# A nanobody against a Brevibacillus spore germination protein

The target is a bacterial spore germination immunoglobulin-like domain-containing protein from Brevibacillus, possibly a single domain of it: MKEDSQQAFRDVKVAESTVTYTVTGKASVFEGTYQYAVKQNGKVVAEGFGTASKGGPEWGTFTQKITIPSSKLTKNQPLTVELFEIDQESGEMKNKMVLPLK

The starting binder is a nanobody: QVQLVESGGGLVQAGGSLRLSCAASGYTLSDFRVGWFRQAPGKEREGVAAMFALDGSTLYADSVKGRFTISRDKGKNTVYLQMDSLKPEDTATYYCAAMDIDGDDKRYKHWGQGTQVTVSS

Predicted structure:
């Protein structure tokens, strides 16, 4: 800003505080519960879970809003989302899908 | 190496409460998702509750929602499972487990030895 401090204002800045992505699709998962992790440079910057409209073996729809504080992100670095289940008996990941975020 | 030790199990009447503890060493809470699992005799092990590392959000099995609460104390490096309104079907060995969140292999690698919870009718 060429004249951001002239009459009444000084040192004014505008910054994006969060970034939000919406991930949609269909899932066939145990009790409808899927998990997600958003990664940048091998580090998880957001994680959580959601519930599809139906549980496996049926296919349910899901809509997952993911909001990430901009302070956790590095500019000009790709983001990915991983969708998966955790097998409740073994505690191990299954059915992993990896997608770029734009 | 990550080490996990459960405590707080015991015998309790139906409708009663217990609080389990999972004390951890060899990790920081922000690096690990912590979960509680249980296994009743003759049954498959099942997940009960999990606490996500980054924001502390929680996930519960439908069978325990509204009755169980997972929490943590980062200062003591300890995760708790508060179990209220206990039912005989909650009788099981309870395990805590930890998952490295940054790896490509999402699995609970570190497991405690378990603590017994018995709910009498």
């Amino acid at each position: 800003m060429k004249e951001d401090s002239q009459q009444a204002f000084r040192d004014v800045k505008v910054a994006e505080s969060t970034v939000t992505y919406t991930v949609t699709g269909k899932a066939s998962v145990f009790e409808g519960t899927y998990q997600y992790a958003v990664k940048q440079n091998g580090k998880v910057v957001a994680e959580g879970f959601g519930t599809a409209s139906k549980g496996g073996p049926e296919w349910g729809t899901f809509t997952q809003k993911i909001t990430i504080p901009s302070s956790k992100l590095t500019k000009n670095q790709p983001l990915t989302v991983e969708l998966f289940e955790i097998d409740q008996e073994s505690g191990e990941m299954k059915n992993k899908m990896v997608l770029p975020l734009k | 190496q990550v080490q996990l030790v459960e405590s707080g199990g015991g015998l309790v009447q139906a409708g009663g409460s217990l609080r389990l503890s999972c004390a951890a060493s060899g990790y920081t809470l922000s690096d690990f998702r912590v979960g509680w699992f249980r296994q009743a005799p003759g049954k498959e092990r099942e997940g009960v509750a999990a606490m996500f590392a980054l924001d502390g959000s929680t996930l519960y099995a439908d069978s325990v929602k509204g009755r169980f609460t997972i929490s943590r104390d980062k200062g003591k490096n300890t995760v708790y499972l508060q179990m209220d309104s206990l039912k005989p079907e909650d009788t099981a060995t309870y395990y805590c487990a930890a998952m490295d969140i940054d790896g490509d292999d999402k699995r609970y690698k570190h497991w405690g030895q378990g603590t017994q919870v018995t709910v009498s009718s």

The site spans target strands carrying Gln35, Lys39, Lys43 to Phe49 and Glu82 to Ile86, plus the loop from Asp87 to Met93. Numbering is sequential along each chain, not by an antibody scheme. All structures and outcomes here are computed, with no experimental confirmation.

Every mutation is in the binder, and each candidate is compared with the template, the best design so far.

## CDR3 and the charged patches

Q: Asp104 forms a salt bridge with target Lys39, sits near Glu82 and hydrogen-bonds through its backbone to Lys96. In the model, does asparagine in its place tighten or loosen the complex?

A: It loosens the modelled complex, and no reliable pose emerges. Pairing with Lys39 probably matters more than avoiding repulsion from Glu82.

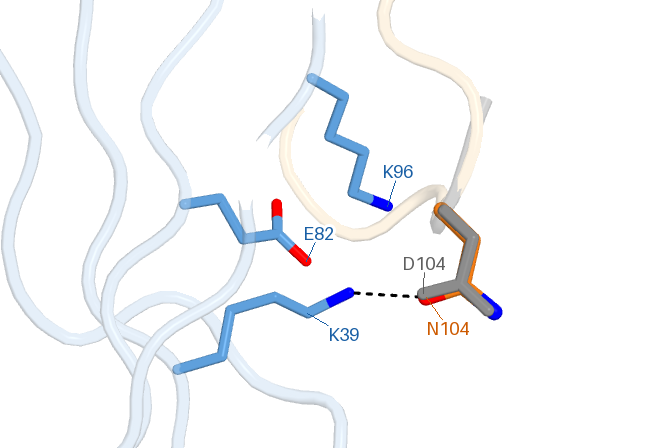
Asparagine in place of Asp104 near target Lys39, Glu82 and Lys96, with the old side chain gray, the new one orange and target residues blue. Here and below, any dashes link polar atoms that lie close in one sampled model; only those that persist from model to model count as bonds in the text.

Q: Arg33 bonds to target Gln35 and Glu47. Lys106 pairs with Glu82 and rests on Phe84 and Met93. What is the expected outcome of asparagine in place of Arg33 with arginine in place of Lys106?

A: Probably diminished binding. The pose is uncertain, and either mutation could be responsible.

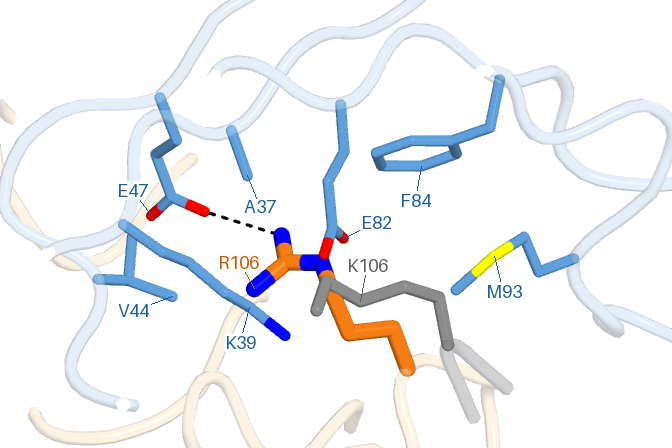
Arginine in place of Lys106, with target Lys39, Glu82, Phe84 and Met93.

Q: Arg107 lies against target Glu92 in a salt bridge. What does glycine in its place do to the predicted interaction?

A: It tightens it greatly, and this candidate becomes the template. Gly107 only grazes target Gly91 to Met93, so contacts do not explain the gain. Glycine's flexibility may help CDR3 settle.

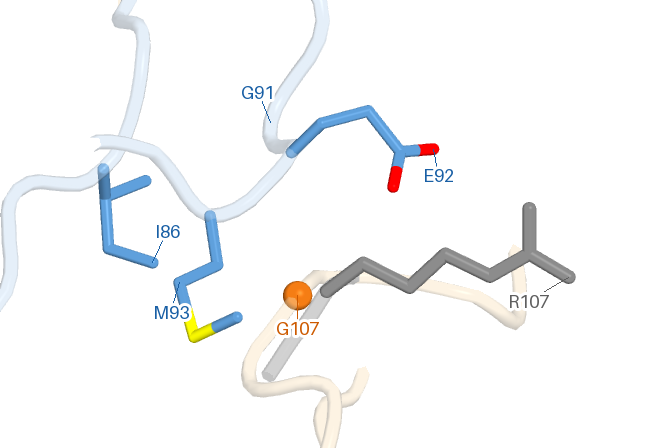
Glycine in place of Arg107, beside target Gly91, Glu92 and Met93.

Q: Asp102 touches target Lys43 and hydrogen-bonds to Lys39 and the Val44 backbone. With asparagine in its place, would the binder be predicted to hold more firmly?

A: No, about as firmly as before, so the template stays. Asparagine keeps those contacts, suggesting that the charge is dispensable.

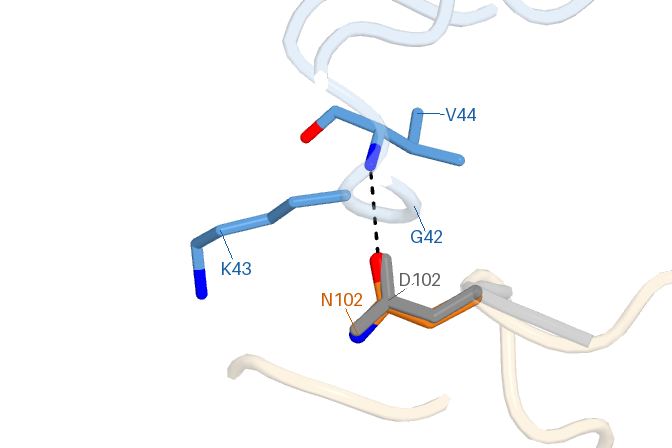
Asparagine in place of Asp102, beside target Gly42, Lys43 and Val44.

Q: Ala53 bonds through its backbone to target Glu47, and Asp104 pairs with Lys39. Does valine in place of Ala53, with glycine in place of Asp104, tighten or loosen the modelled complex?

A: It loosens it. Val53 keeps the bond, but Gly104 makes no lasting contact, and binder Gly47 loses its backbone bond to target Gln88. The missing aspartate is the likelier cause, though valine may contribute.

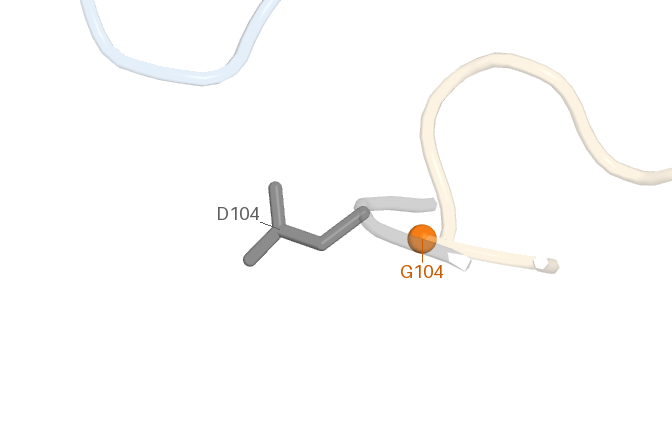
Glycine in place of Asp104, with the old binder overlaid on the new pose and no target residue near enough to draw.

Q: Tyr108 rests on target Ile86 and Gly91, bonding backbone to backbone with the latter. What is expected from proline in its place, together with asparagine in place of Asp104, the partner of target Lys39?

A: Probably much diminished binding, with no dependable pose. Asn104 was already unfavorable alone, and proline, lacking both an aromatic ring and a backbone NH, may add to the damage.

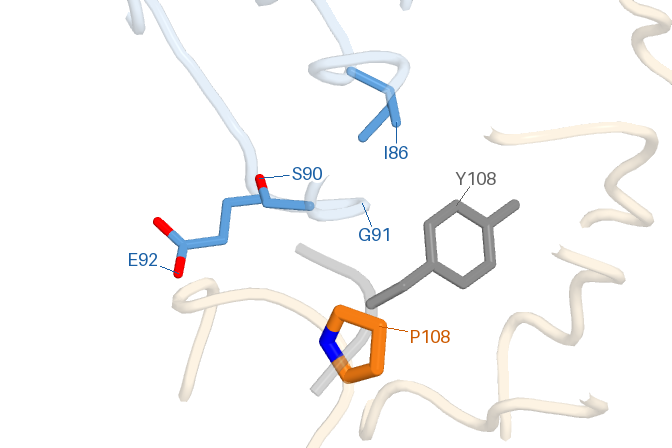
Proline in place of Tyr108, near target Ile86 and Gly91.

Q: Lys106 pairs with target Glu82, lies near the like-charged Lys39 and touches Phe84 and Met93. What does tyrosine in its place do to the predicted interaction?

A: Nothing notable, and the template stays. Tyrosine hydrogen-bonds to Lys39 and Glu82, and its contacts extend to Ala37 and Lys96. These may offset the lost salt bridge and backbone bond to Met93.

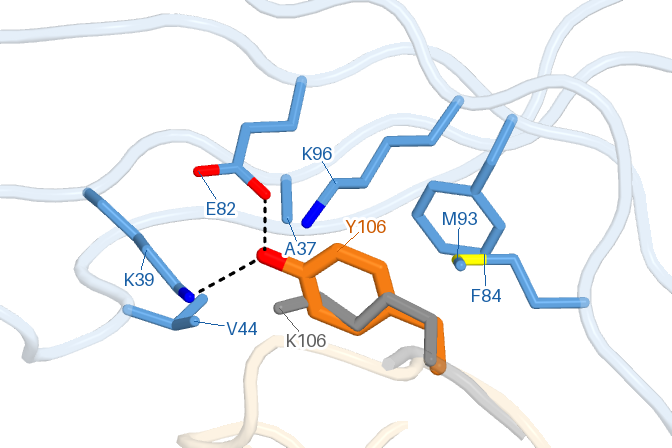
Tyrosine in place of Lys106, among target Ala37, Lys39, Glu82, Phe84, Met93 and Lys96.

## Across the target's strands

Q: Leu59 touches target Phe49, and Asp105 sits near the like-charged Glu92. Would arginine in place of Leu59, with isoleucine in place of Asp105, give a firmer predicted hold?

A: No, a far weaker one. Yet Arg59 keeps Phe49 and bonds to Thr33, while Ile105 reaches Lys39 and Phe84. Neighboring CDR3 contacts shift, hinting at a disturbed loop, but neither mutation can be singled out.

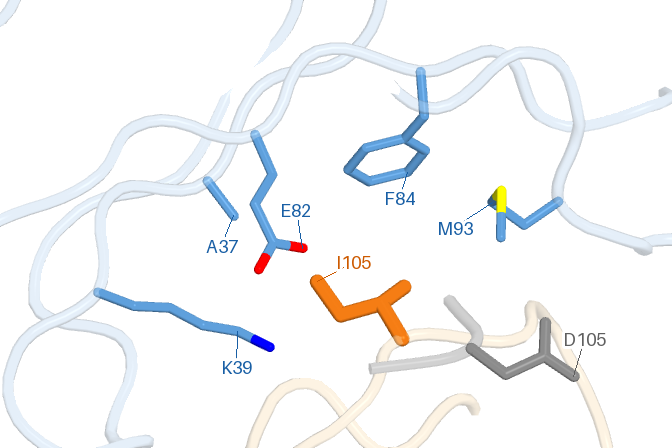
Isoleucine in place of Asp105, with target Lys39, Phe84 and Met93.

Q: Ile101 touches target Val44 and Glu47, while Tyr108 covers Ile86 and Gly91. Does tyrosine in place of Ile101, with phenylalanine in place of Tyr108, tighten or loosen the modelled complex?

A: It loosens it greatly, leaving no trustworthy pose. Crowding at 101 or the missing hydroxyl at 108 could be responsible.

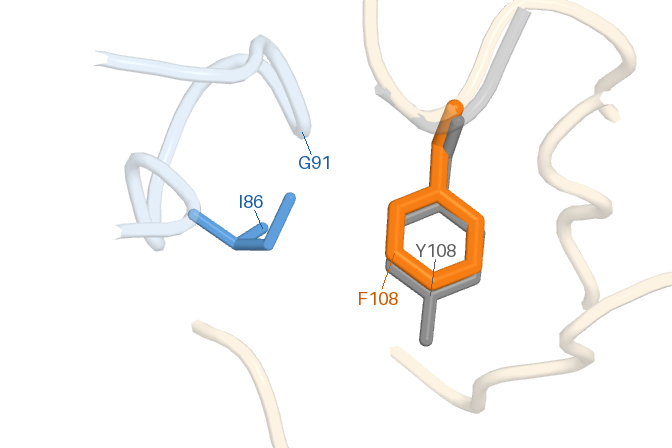
Phenylalanine in place of Tyr108, near target Ile86 and Gly91.

Q: Asp102 contacts target Lys39 and Lys43 and bonds to the Val44 backbone. What is the expected outcome of tyrosine in its place?

A: Probably diminished binding. Tyrosine lies against Lys43 and Val44 but loses the bond to Val44's backbone, which seems to need a short polar side chain.

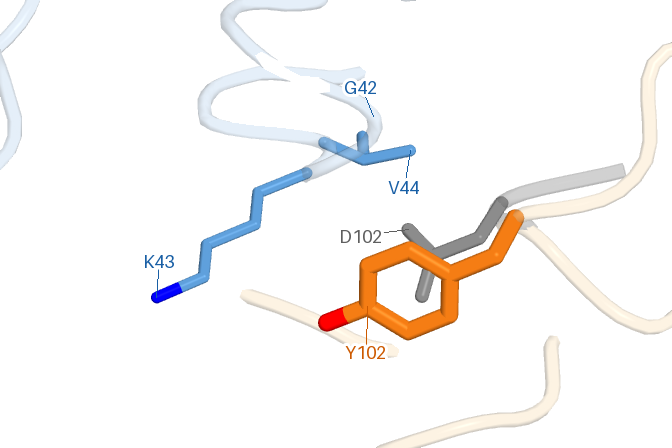
Tyrosine in place of Asp102, beside target Gly42, Lys43 and Val44.

Q: Arg33 bonds to target Gln35 and pairs with Glu47, while Asp102 bonds to Lys39 and Val44. What does glutamine in place of Arg33, with asparagine in place of Asp102, do to the predicted interaction?

A: It tightens it, and both mutations enter the template. Gln33 keeps the Gln35 bond without the salt bridge, Asn102 preserves its contacts, and binder Asp31 now pairs with target Lys43. Since Asn102 alone was neutral, the gain probably comes from Gln33 or the combination.

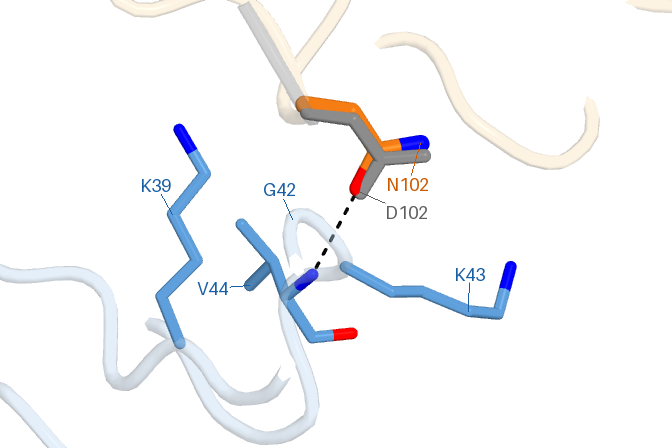
Asparagine in place of Asp102, with target Lys39, Lys43 and Val44.

Q: Asn102 bonds to target Lys39 and Val44, and Gly103 brushes Lys39. Would phenylalanine in place of Asn102, with asparagine in place of Gly103, give a firmer predicted hold?

A: No, a weaker one. Phe102 touches Val44 without hydrogen bonding, Asn103 finds no steady partner, and the salt bridges to target Lys43 and Glu82 disappear. This fits a polar preference at 102, although losing glycine may also matter.

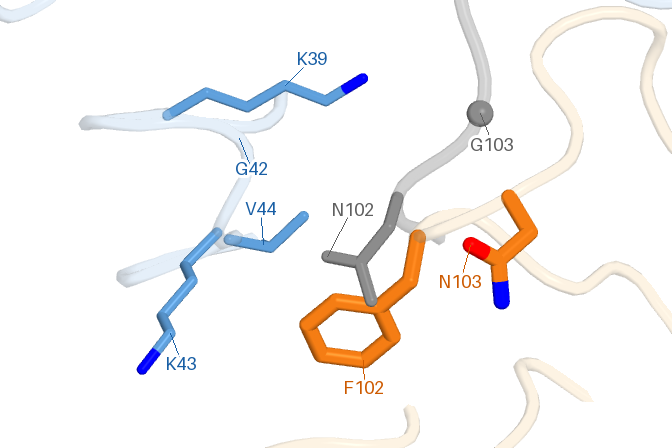
Phenylalanine in place of Asn102 and asparagine in place of Gly103, near target Lys39, Lys43 and Val44.

## CDR2, CDR3 and the strand from Val44 to Phe49

Q: Phe52 covers target Gln35 and Glu47 to Phe49, while Leu54 lies along Val44 to Glu47. Does tyrosine in place of Phe52, with glycine in place of Leu54, tighten or loosen the modelled complex?

A: It loosens it greatly. Tyr52 retains only Glu47 and Gly48, and Gly54 scarcely reaches Glu47, losing its backbone bond there. Reduced coverage of this strand is the likely reason.

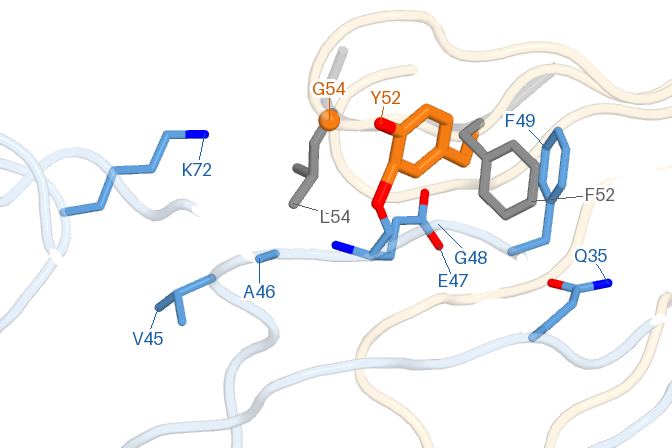
Tyrosine in place of Phe52 and glycine in place of Leu54, with target Gln35 and Val45 to Phe49.

Q: Ile101 touches target Val44 and Glu47. What is the expected outcome of leucine in its place?

A: Probably diminished binding. Leucine touches the same residues, although binder Asp31 loses its salt bridge with target Lys43. Isoleucine's branching near the backbone may shape the loop better.

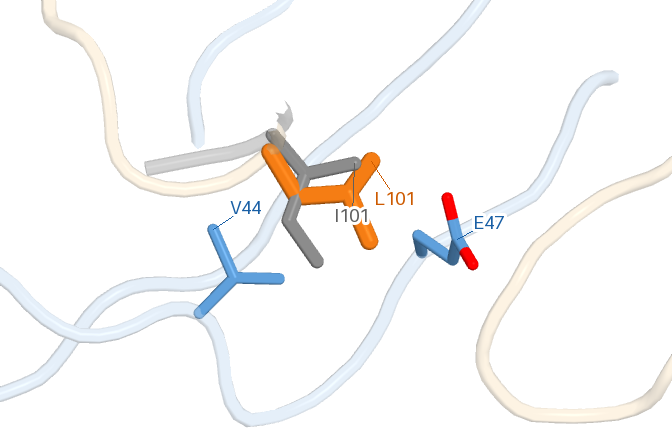
Leucine in place of Ile101, beside target Val44 and Glu47.

Q: Ala50 has no steady target contact, and Phe52 covers target Gln35 and Glu47 to Phe49. What does histidine in place of Ala50, with methionine in place of Phe52, do to the predicted interaction?

A: It tightens it, and both mutations join the template. His50 meets Phe49 and hydrogen-bonds to Gln88, while Met52 keeps phenylalanine's contacts. Flexible methionine may leave room for histidine, but their contributions cannot be separated.

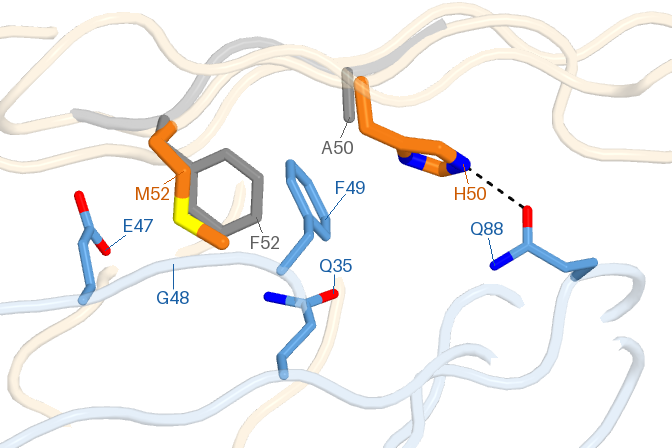
Histidine in place of Ala50 and methionine in place of Phe52, with target Gln35, Glu47, Phe49 and Gln88.

Q: Leu54 lines target Val44 to Glu47, and Asp105 now just brushes Met93. Would methionine in place of Leu54, with isoleucine in place of Asp105, give a firmer predicted hold?

A: No, a weaker one. Met54 keeps leucine's contacts and adds Lys72. Ile105 meets Lys39 and Phe84, but binder Asn102 and Asp104 lose their bonds to target Lys39, a plausible cost.

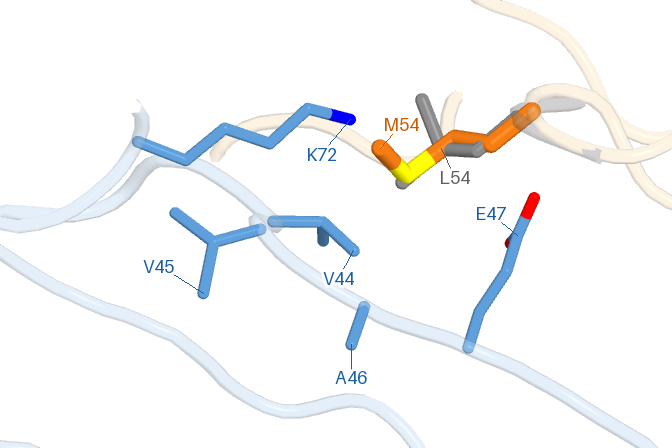
Methionine in place of Leu54, along target Val44 to Glu47 and near Lys72.

Q: Asp105 makes only glancing contact with target Met93. Does isoleucine in its place, alone, tighten or loosen the modelled complex?

A: It loosens it. Ile105 settles against Lys39, Phe84 and Met93. Binder Asn102 again loses its Lys39 bond, and Asp104 switches from target Lys39 to Lys96. The new hydrophobic contact apparently fails to repay this rearrangement.

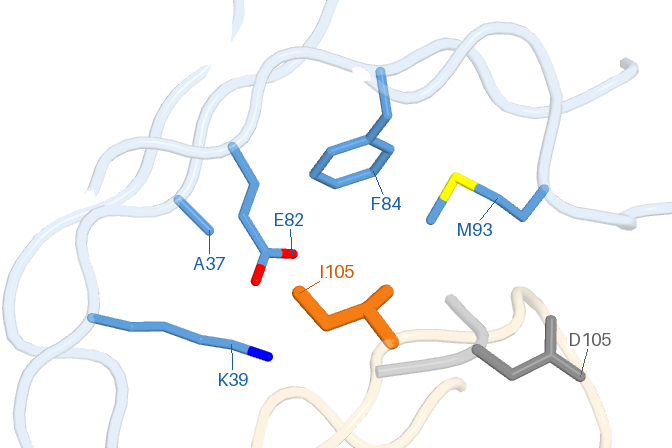
Isoleucine in place of Asp105, with target Lys39, Glu82, Phe84 and Met93.

## The whole interface

The best design carries Gln33, His50, Met52, Asn102 and Gly107. It is predicted to bind far better than the start, with a confidently modelled interface.

Its sequence is: QVQLVESGGGLVQAGGSLRLSCAASGYTLSDFQVGWFRQAPGKEREGVAHMMALDGSTLYADSVKGRFTISRDKGKNTVYLQMDSLKPEDTATYYCAAMDINGDDKGYKHWGQGTQVTVSS

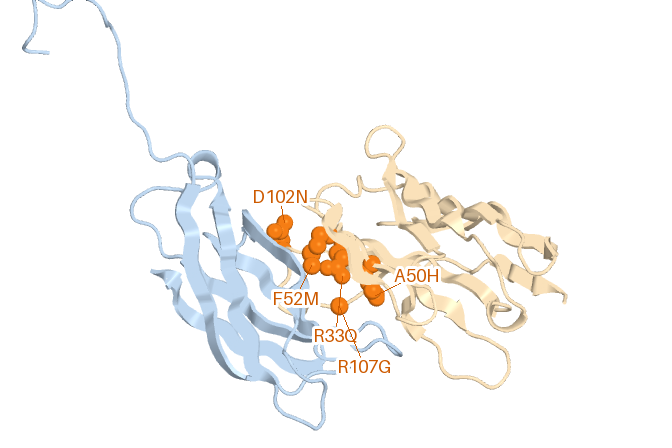
The final complex, with the target pale blue, the binder pale orange and side chains that differ from the start as orange spheres.

In CDR3, the predictions favor aspartate at 104 for target Lys39, a short polar residue at 102 for the Val44 backbone, isoleucine at 101 and glycine at 107. Lysine or tyrosine serves at 106, facing target Glu82 and Phe84. Tyr108 covers target Ile86 and Gly91, though it was never changed alone.

Elsewhere, they favor glutamine at 33 for target Gln35, histidine at 50 paired with methionine at 52 around target Phe49, and a sizeable hydrophobic residue at 54. The framework holds the target loop around Gln88 to Gly91.

They disfavor removing the charge at 104, aromatic rings at 102 and isoleucine at 105. Extra contacts alone are a poor guide here, and the salt bridges to target Glu47 and Glu92 appear expendable.